Designing a nanobody against a GS catalytic domain-containing protein

The target sequence, which may be one domain of the protein: MMESVVASILELTNQSLYMLTAVNDFDRFVPHFMAPVNISWGGNNRTTLLRIPNSPKANKRIEFRLPSSNAAPELVIIFLLTATLEGLKIKKAYKKIYGSAYDKQYGLTPLLANLIEAKKCFRFIEIIANYTS

The starting nanobody: QVKLQQSGGGLVQPGGSLRLSCAASESISGPSPMGWYRQAPGNQRELVATIINDVLLLYADSVKGRFTISRDNAKNTVYLQMNNLEPGDTAVYYCNLLILDPDGRLLNYWGQGTQVTVSS

In silico complex, binder last:
């Protein structure tokens, strides 16, 4: 359950960024404020997109850390809910990042850099259409 | 029909802490987002924090590191712990529950609102 939800969010974020962000939000994908810059997850790691603090299994939580203060919150919530449902079907695993996700040695996929690229890669509505029929 | 009963809130000085509670009248399924919005006079209602599918946490950028959302499934209650409060946190805080019904409609349920005032 949790691993598939993590994989789903990591797979879907770049292709959904167009609905998750506004123009000014892309300037915040920098290490300056401990913001995420790539498709990554870690434990109690404040450099990754997904943070899963060390806790007993009953209390495990996934924090989605994408800066999105200028986007409509309803769209972010719908994205996360959909990623949860899609995750029930995804059997991929992503490596846990133990160090700084800013370190280029990990070869992590960057978050898309601007709204133009986000629009080009936007496929989220196609995913919803496949599951509402 | 789900009813949301809020408690907590009040007047606090800058730097202080408050804890808000919201109890649902019945069990809420794990996928359903539950959390908090706030509205200051003259502003639109804005998201503060939500928990989705009992595992996903989403925070507004302005409250990250200061606010913590949590859920007690045995009590059908969500909590918002607010630390290091600032005058900009002054607002009416509303509990929200979002249910996706089988027909694909998104149903919003709102609590009654709780005033939080941060002033010296």
């Amino acid at each position: 359950m949790m691993e598939s939800v993590v994989a789903s969010i990591l797979e879907l974020t770049n292709q959904s960024l167009y609905m998750l962000t506004a123009v000014n939000d892309f300037d915040r994908f920098v290490p300056h404020f401990m913001a995420p810059v790539n498709i990554s997850w870690g434990g109690n790691n404040r450099t990754t997109l997904l943070r899963i603090p060390n806790s007993p299994k009953a209390n495990k939580r996934i924090e989605f850390r994408l800066p999105s203060s200028n986007a409509a919150p309803e769209l972010v919530i719908i994205f996360l809910l959909t990623a949860t449902l899609e995750g029930l079907k995804i059997k991929k695993a992503y490596k846990k990042i133990y160090g700084s996700a800013y370190d280029k040695q990990y070869g992590l996929t960057p978050l898309l850099a601007n709204l133009i690229e986000a629009k080009k890669c936007f496929r989220f509505i196609e995913i919803i259409a496949n599951y509402t029929s | 029909q789900v009813k949301l009963q809020q408690s907590g809130g009040g007047l606090v000085q800058p730097g202080g802490s408050l804890r808000l509670s919201c109890a649902a009248s019945e069990s809420i399924s794990g996928p359903s987002p539950m959390g908090w919005y706030r509205q200051a006079p003259g502003n639109q209602r804005e998201l503060v924090a939500t928990i989705i599918n009992d595992v996903l946490l989403l925070y507004a950028d302005s409250v990250k590191g200061r606010f913590t959302i949590s859920r007690d499934n045995a009590k059908n209650t969500v909590y918002l712990q607010m630390n290091n409060l600032e005058p900009g946190d002054t607002a009416v805080y509303y509990c929200n529950l979002l249910i996706l019904d089988p027909d694909g409609r998104l149903l919003n349920y709102w609590g009654q609102g709780t005033q939080v005032t941060v002033s010296s």

The site combines a largely hydrophobic helical surface, including target I77, I78, L80 and L81, with a strand running from I62 to F64, just after R61. The binder's CDR2 pairs with that strand and lies against the helices, with CDR1 and CDR3 alongside. Numbering is sequential along each chain, without an antibody scheme. All structures and binding effects here come from computation, and none is measured. The starting design is our first lead.

1. Imagine a binder carrying I51L, I52N and V55H. How would its affinity compare with the current lead's? It is predicted to be lower. In the lead's CDR2, I51 touches target R61, I52 covers I77, L80 and L81, and V55 touches M2 and pairs with the backbone of I62. The variant has no reliable placement. Polar groups may suit these greasy surfaces poorly, but we cannot single out one change.

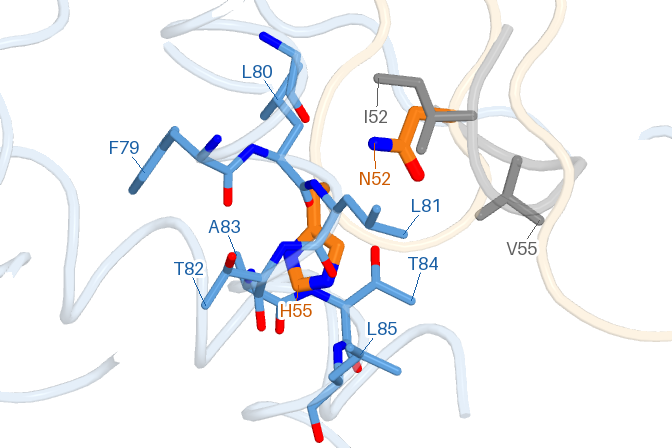
V55H and I52N, laid onto the earlier pose near target I77, L80 and L81, with old side chains gray, new ones orange and target residues blue. The close-ups each come from a single predicted structure, whose polar contacts are dashed; the discussion ignores those that don't recur across predictions.

2. Does D54T improve binding? No, predicted binding declines. Binder D54, in CDR2, makes a backbone hydrogen bond to target R61, and the variant's position is uncertain. Threonine branches close to the backbone, which might strain this turn.

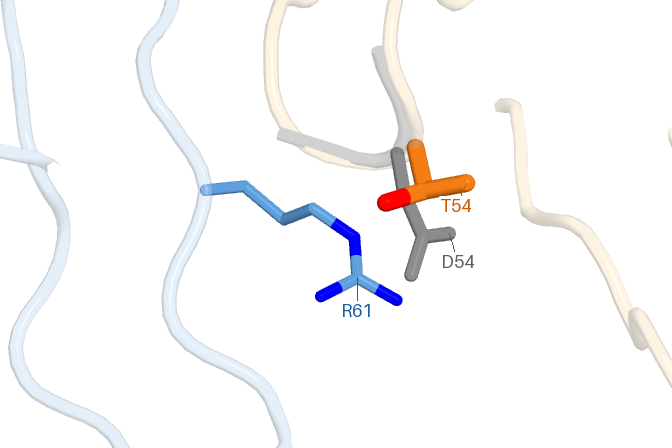
D54T beside target R61.

3. True or false: N53Y weakens binding. True, as modelled. Binder N53, also in CDR2, rests against target T84. With tyrosine no convincing complex emerges, perhaps because the ring needs too much room.

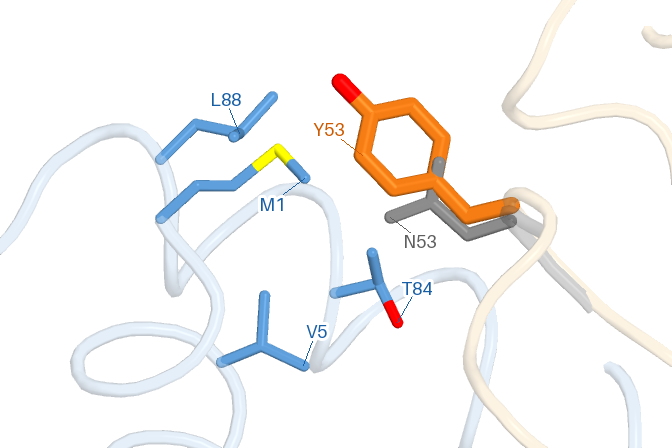
N53Y near target V5, T84 and L88.

4. Would you expect L98I to loosen the binder's hold? Yes, the predicted hold loosens. Binder L98, in CDR3, only grazes target I77, yet the isoleucine version finds no dependable fit. So faint a contact does not explain the result.

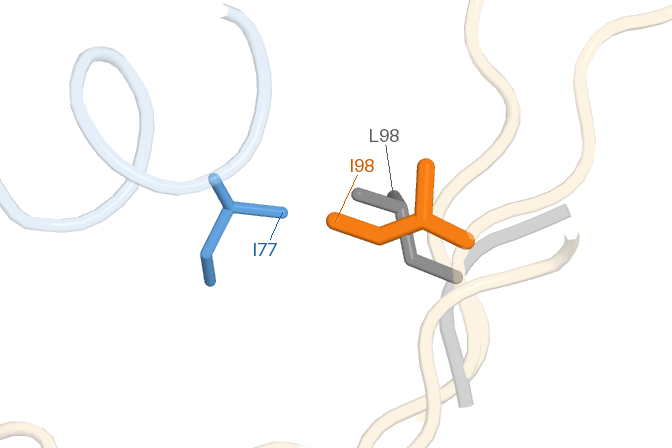
L98I near target I77.

5. Would L98A be a gain or a loss? A predicted gain, and it becomes the current lead. A98 makes no lasting target contact, but binder D54 gains a salt bridge with target R61, and binder L100 settles against L81. A smaller residue may let the loops seat better, which the equally bulky isoleucine would not.

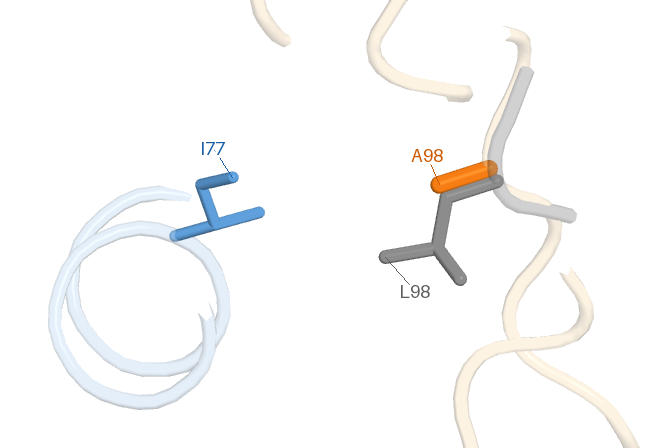
L98A near target I77.

6. Suppose this step combines D54R, L57K and G104L. What happens to affinity? It is predicted to fall far below the current lead's. Binder D54 has its salt bridge, L57 lies over target R61, I62 and E63, and G104 in CDR3 skims Y131. The variant cannot be placed with confidence. Two new positive charges near target R61 could be repelled, though the changes are not separated here.

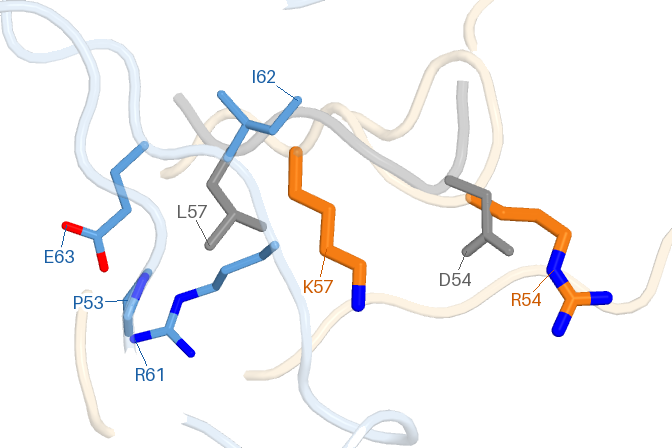
L57K and D54R near target R61, I62 and E63.

7. Is binding improved by P33R? No, computed binding declines sharply. Binder P33, in CDR1, sits against target I77, and the arginine variant has no trustworthy pose. A long, charged side chain probably fits badly on this hydrophobic patch.

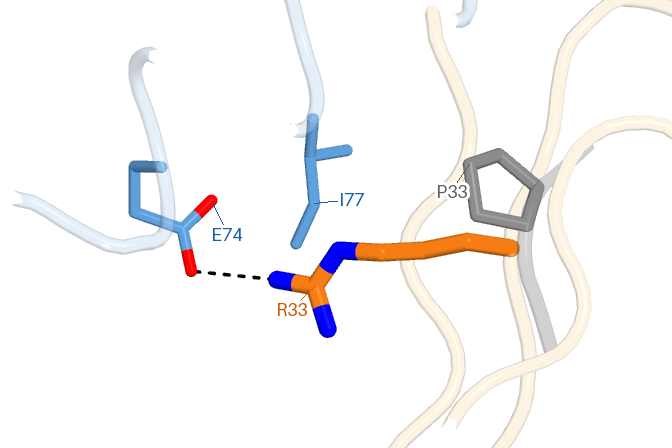
P33R near target E74 and I77.

8. True or false: T50I makes a weaker binder. True, and the predicted loss is large. Binder T50, in CDR2, also meets target I77. Isoleucine might seem a natural partner, but the binder's placement becomes doubtful, suggesting that it needs the hydroxyl or lacks room for more bulk.

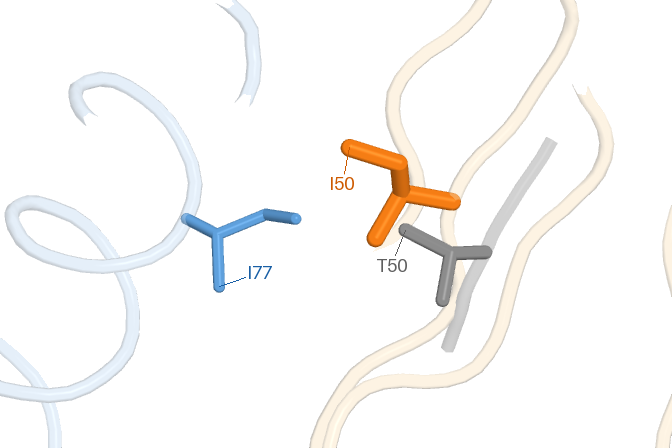
T50I beside target I77.

9. Should L57K alone loosen the hold? Yes, greatly, in the prediction. Binder L57 hydrogen-bonds through its backbone to target I62 and F64, with its side chain across R61, I62 and E63. Lysine could keep those backbone bonds, yet no credible complex forms, so lost packing or repulsion from R61 is plausible. This change could by itself account for step 6.

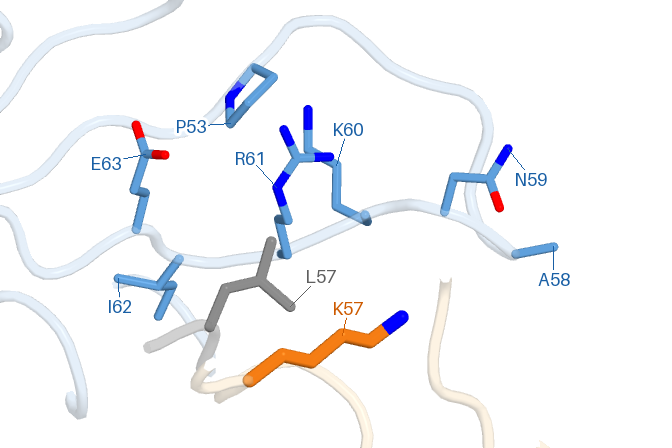
L57K near target K60, R61, I62 and E63.

10. Is L56F a gain or a loss? A computed loss. Binder L56, in CDR2, fills a pocket of target V5, I9, I62, L80 and T84. Phenylalanine keeps all but T84. Despite new contacts elsewhere, binder N53 leaves T84, D54 loses its backbone bond to R61, and L58 leaves L80. The ring appears to nudge the loop out of place.

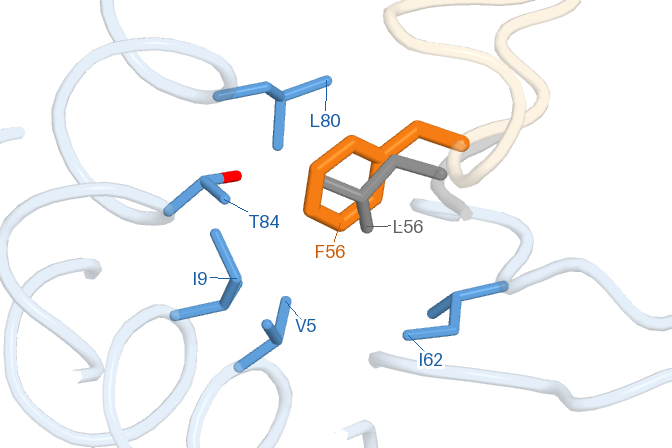
L56F among target V5, I9, I62, L80 and T84.

11. Picture the current lead with only G104F added. How does affinity compare? It is predicted to be higher, and the change is kept. Where glycine hardly reaches target Y131, phenylalanine lies against I128, Y131 and T132. The ring likely extends the interface by burying exposed hydrophobic surface.

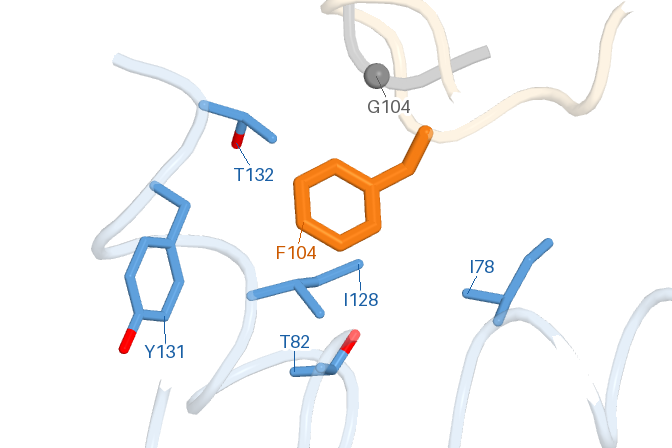
G104F near target I128, Y131 and T132.

12. Do N53S, D54G and D103T together improve binding? Yes, modelled binding improves, and all three carry forward. Binder N53 had hydrogen-bonded to target T84 and D54 to R61, whereas S53 and G54 only brush them. Position 103 in CDR3 has no stable contact either way, and binder K64 loses its bond to the backbone of target R65. These contacts do not explain the gain, and no single change can be credited, but the salt bridge to R61 is evidently dispensable.

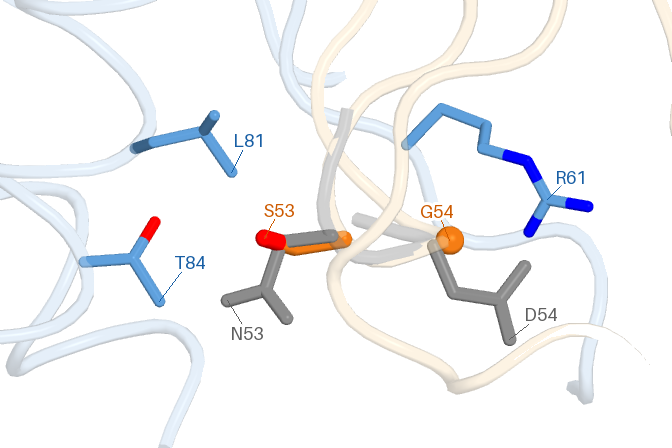
N53S and D54G near target R61, L81 and T84.

13. True or false: P33A weakens binding. False, predicted binding strengthens, giving a new lead. Alanine touches target I77 and L81 more lightly than proline, and binder I52 leaves I77. In exchange, binder S53 meets T84, L100 meets I78 and F104 meets L85. Recalling the arginine result, we can infer that a small residue here lets its neighbors approach.

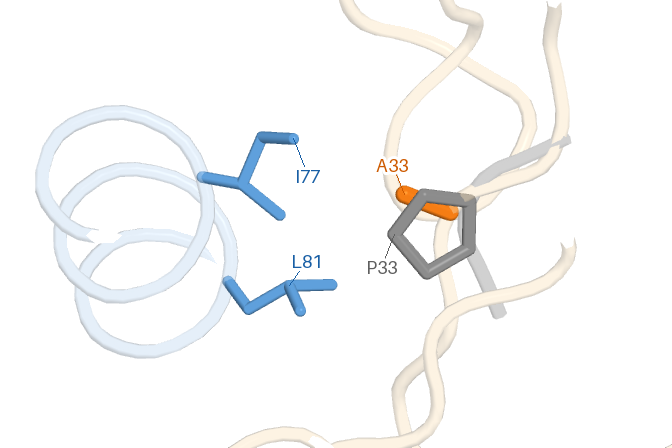
P33A near target I77 and L81.

14. Would L56G loosen the hold? Yes, it is expected to. Leucine contacts target V5, I9, I62 and L80, while glycine scarcely reaches I62. Binder S53 also loses its hydrogen bond and contact with T84, and V55 its packing against I62. With phenylalanine also faring worse, this pocket seems sized for leucine.

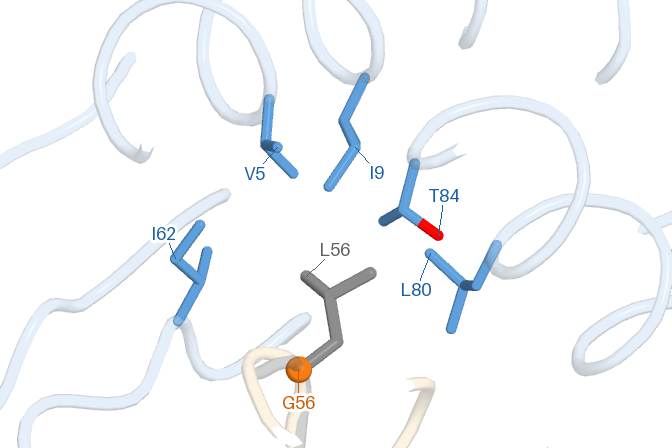
L56G among target V5, I9, I62, L80 and T84.

15. Would L58F bring a gain or a loss? Neither, by prediction, so the current lead stays. Binder L58, in CDR2, touches target V76, and phenylalanine adds F64 and S68. There seems to be room for the ring, but extra contact need not mean extra affinity.

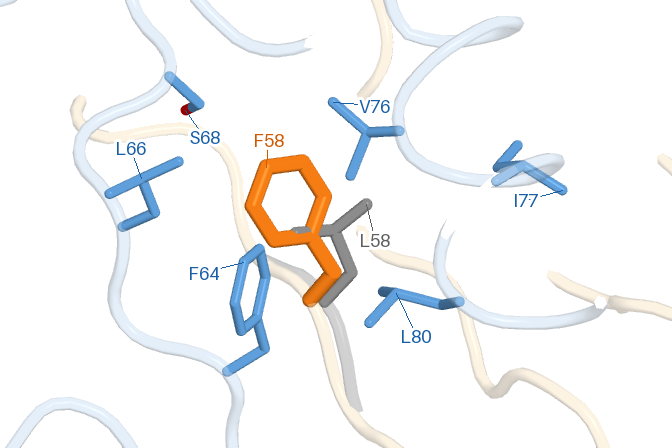
L58F near target F64, S68 and V76.

16. Imagine introducing P31R. Where does affinity go? Down, according to the prediction. Binder P31, in CDR1, nestles against target L81 and L85. Arginine makes only glancing contact with them, the binder shifts, and its V55 loses packing against target I62. Compact, nonpolar proline probably suits these leucines better.

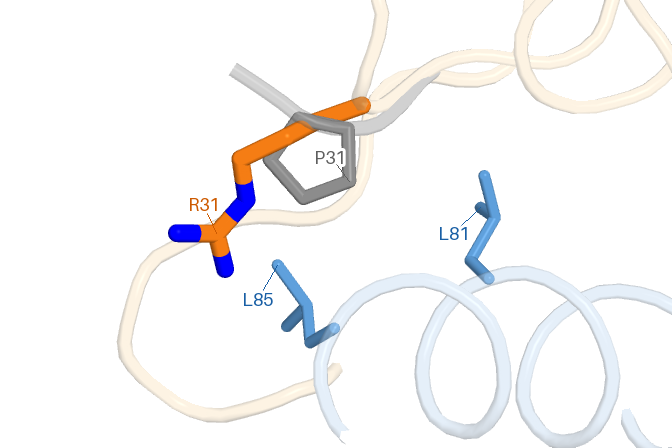
P31R near target L81 and L85.

17. Does combining S32Y, L100P and L106F improve binding? No, predicted binding drops steeply. In CDR1, position 32 grazes target L81 before and after. In CDR3, P100 keeps L81 but loses I78, while F106 adds L81 to leucine's contacts with E74, I77 and I78. Binder F104 trades T82 and L85 for I78, I52 regains I77, and S53 loses its bond to T84. CDR3 may be rearranged unfavorably, but the cause cannot be assigned to one change.

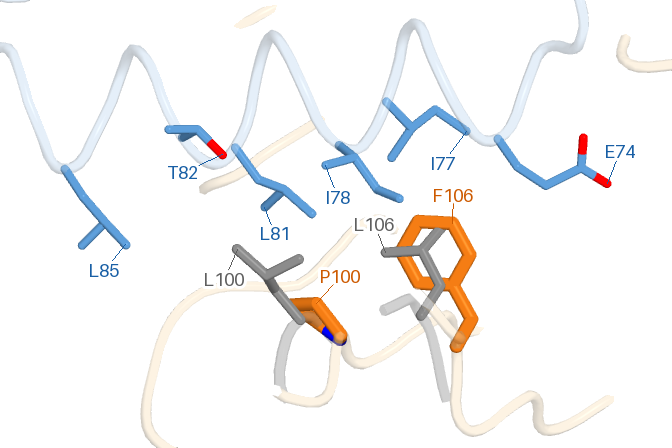
L106F and L100P near target E74, I77, I78 and L81.

The best design is the lead from step 13, carrying P33A, N53S, D54G, L98A, D103T and G104F. Its interface is confidently modelled, and it is predicted to bind far better than the start.

Its sequence: QVKLQQSGGGLVQPGGSLRLSCAASESISGPSAMGWYRQAPGNQRELVATIISGVLLLYADSVKGRFTISRDNAKNTVYLQMNNLEPGDTAVYYCNLAILDPTFRLLNYWGQGTQVTVSS

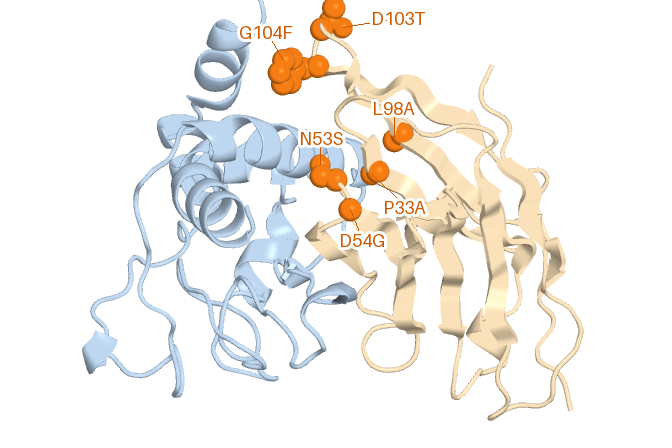
The final complex, with the target pale blue, the binder pale orange and side chains that differ from the start as orange spheres.

What does this target want? The predictions favor a CDR2 whose V55 and L57 pair with the backbone of target I62 and F64, with leucine at 57 covering R61 and leucine at 56 filling the pocket of V5, I9, I62 and L80. Small residues suit the turn, where binder S53 bonds to target T84 and the backbone of G54 to R61. Binder 58 accepts leucine or phenylalanine, and framework D61 forms a salt bridge with target R28.

Across the helices, the predictions favor nonpolar cover from binder P31, I52, L100 and L106, an aromatic ring at 104 reaching target I128 and Y131, threonine at 50, and alanine at 33 and 98. They argue against positive charge at binder 31, 33 or 57, added bulk at 50 or 53, branched residues like threonine at 54 and isoleucine at 98, and either emptying or overfilling the pocket at 56.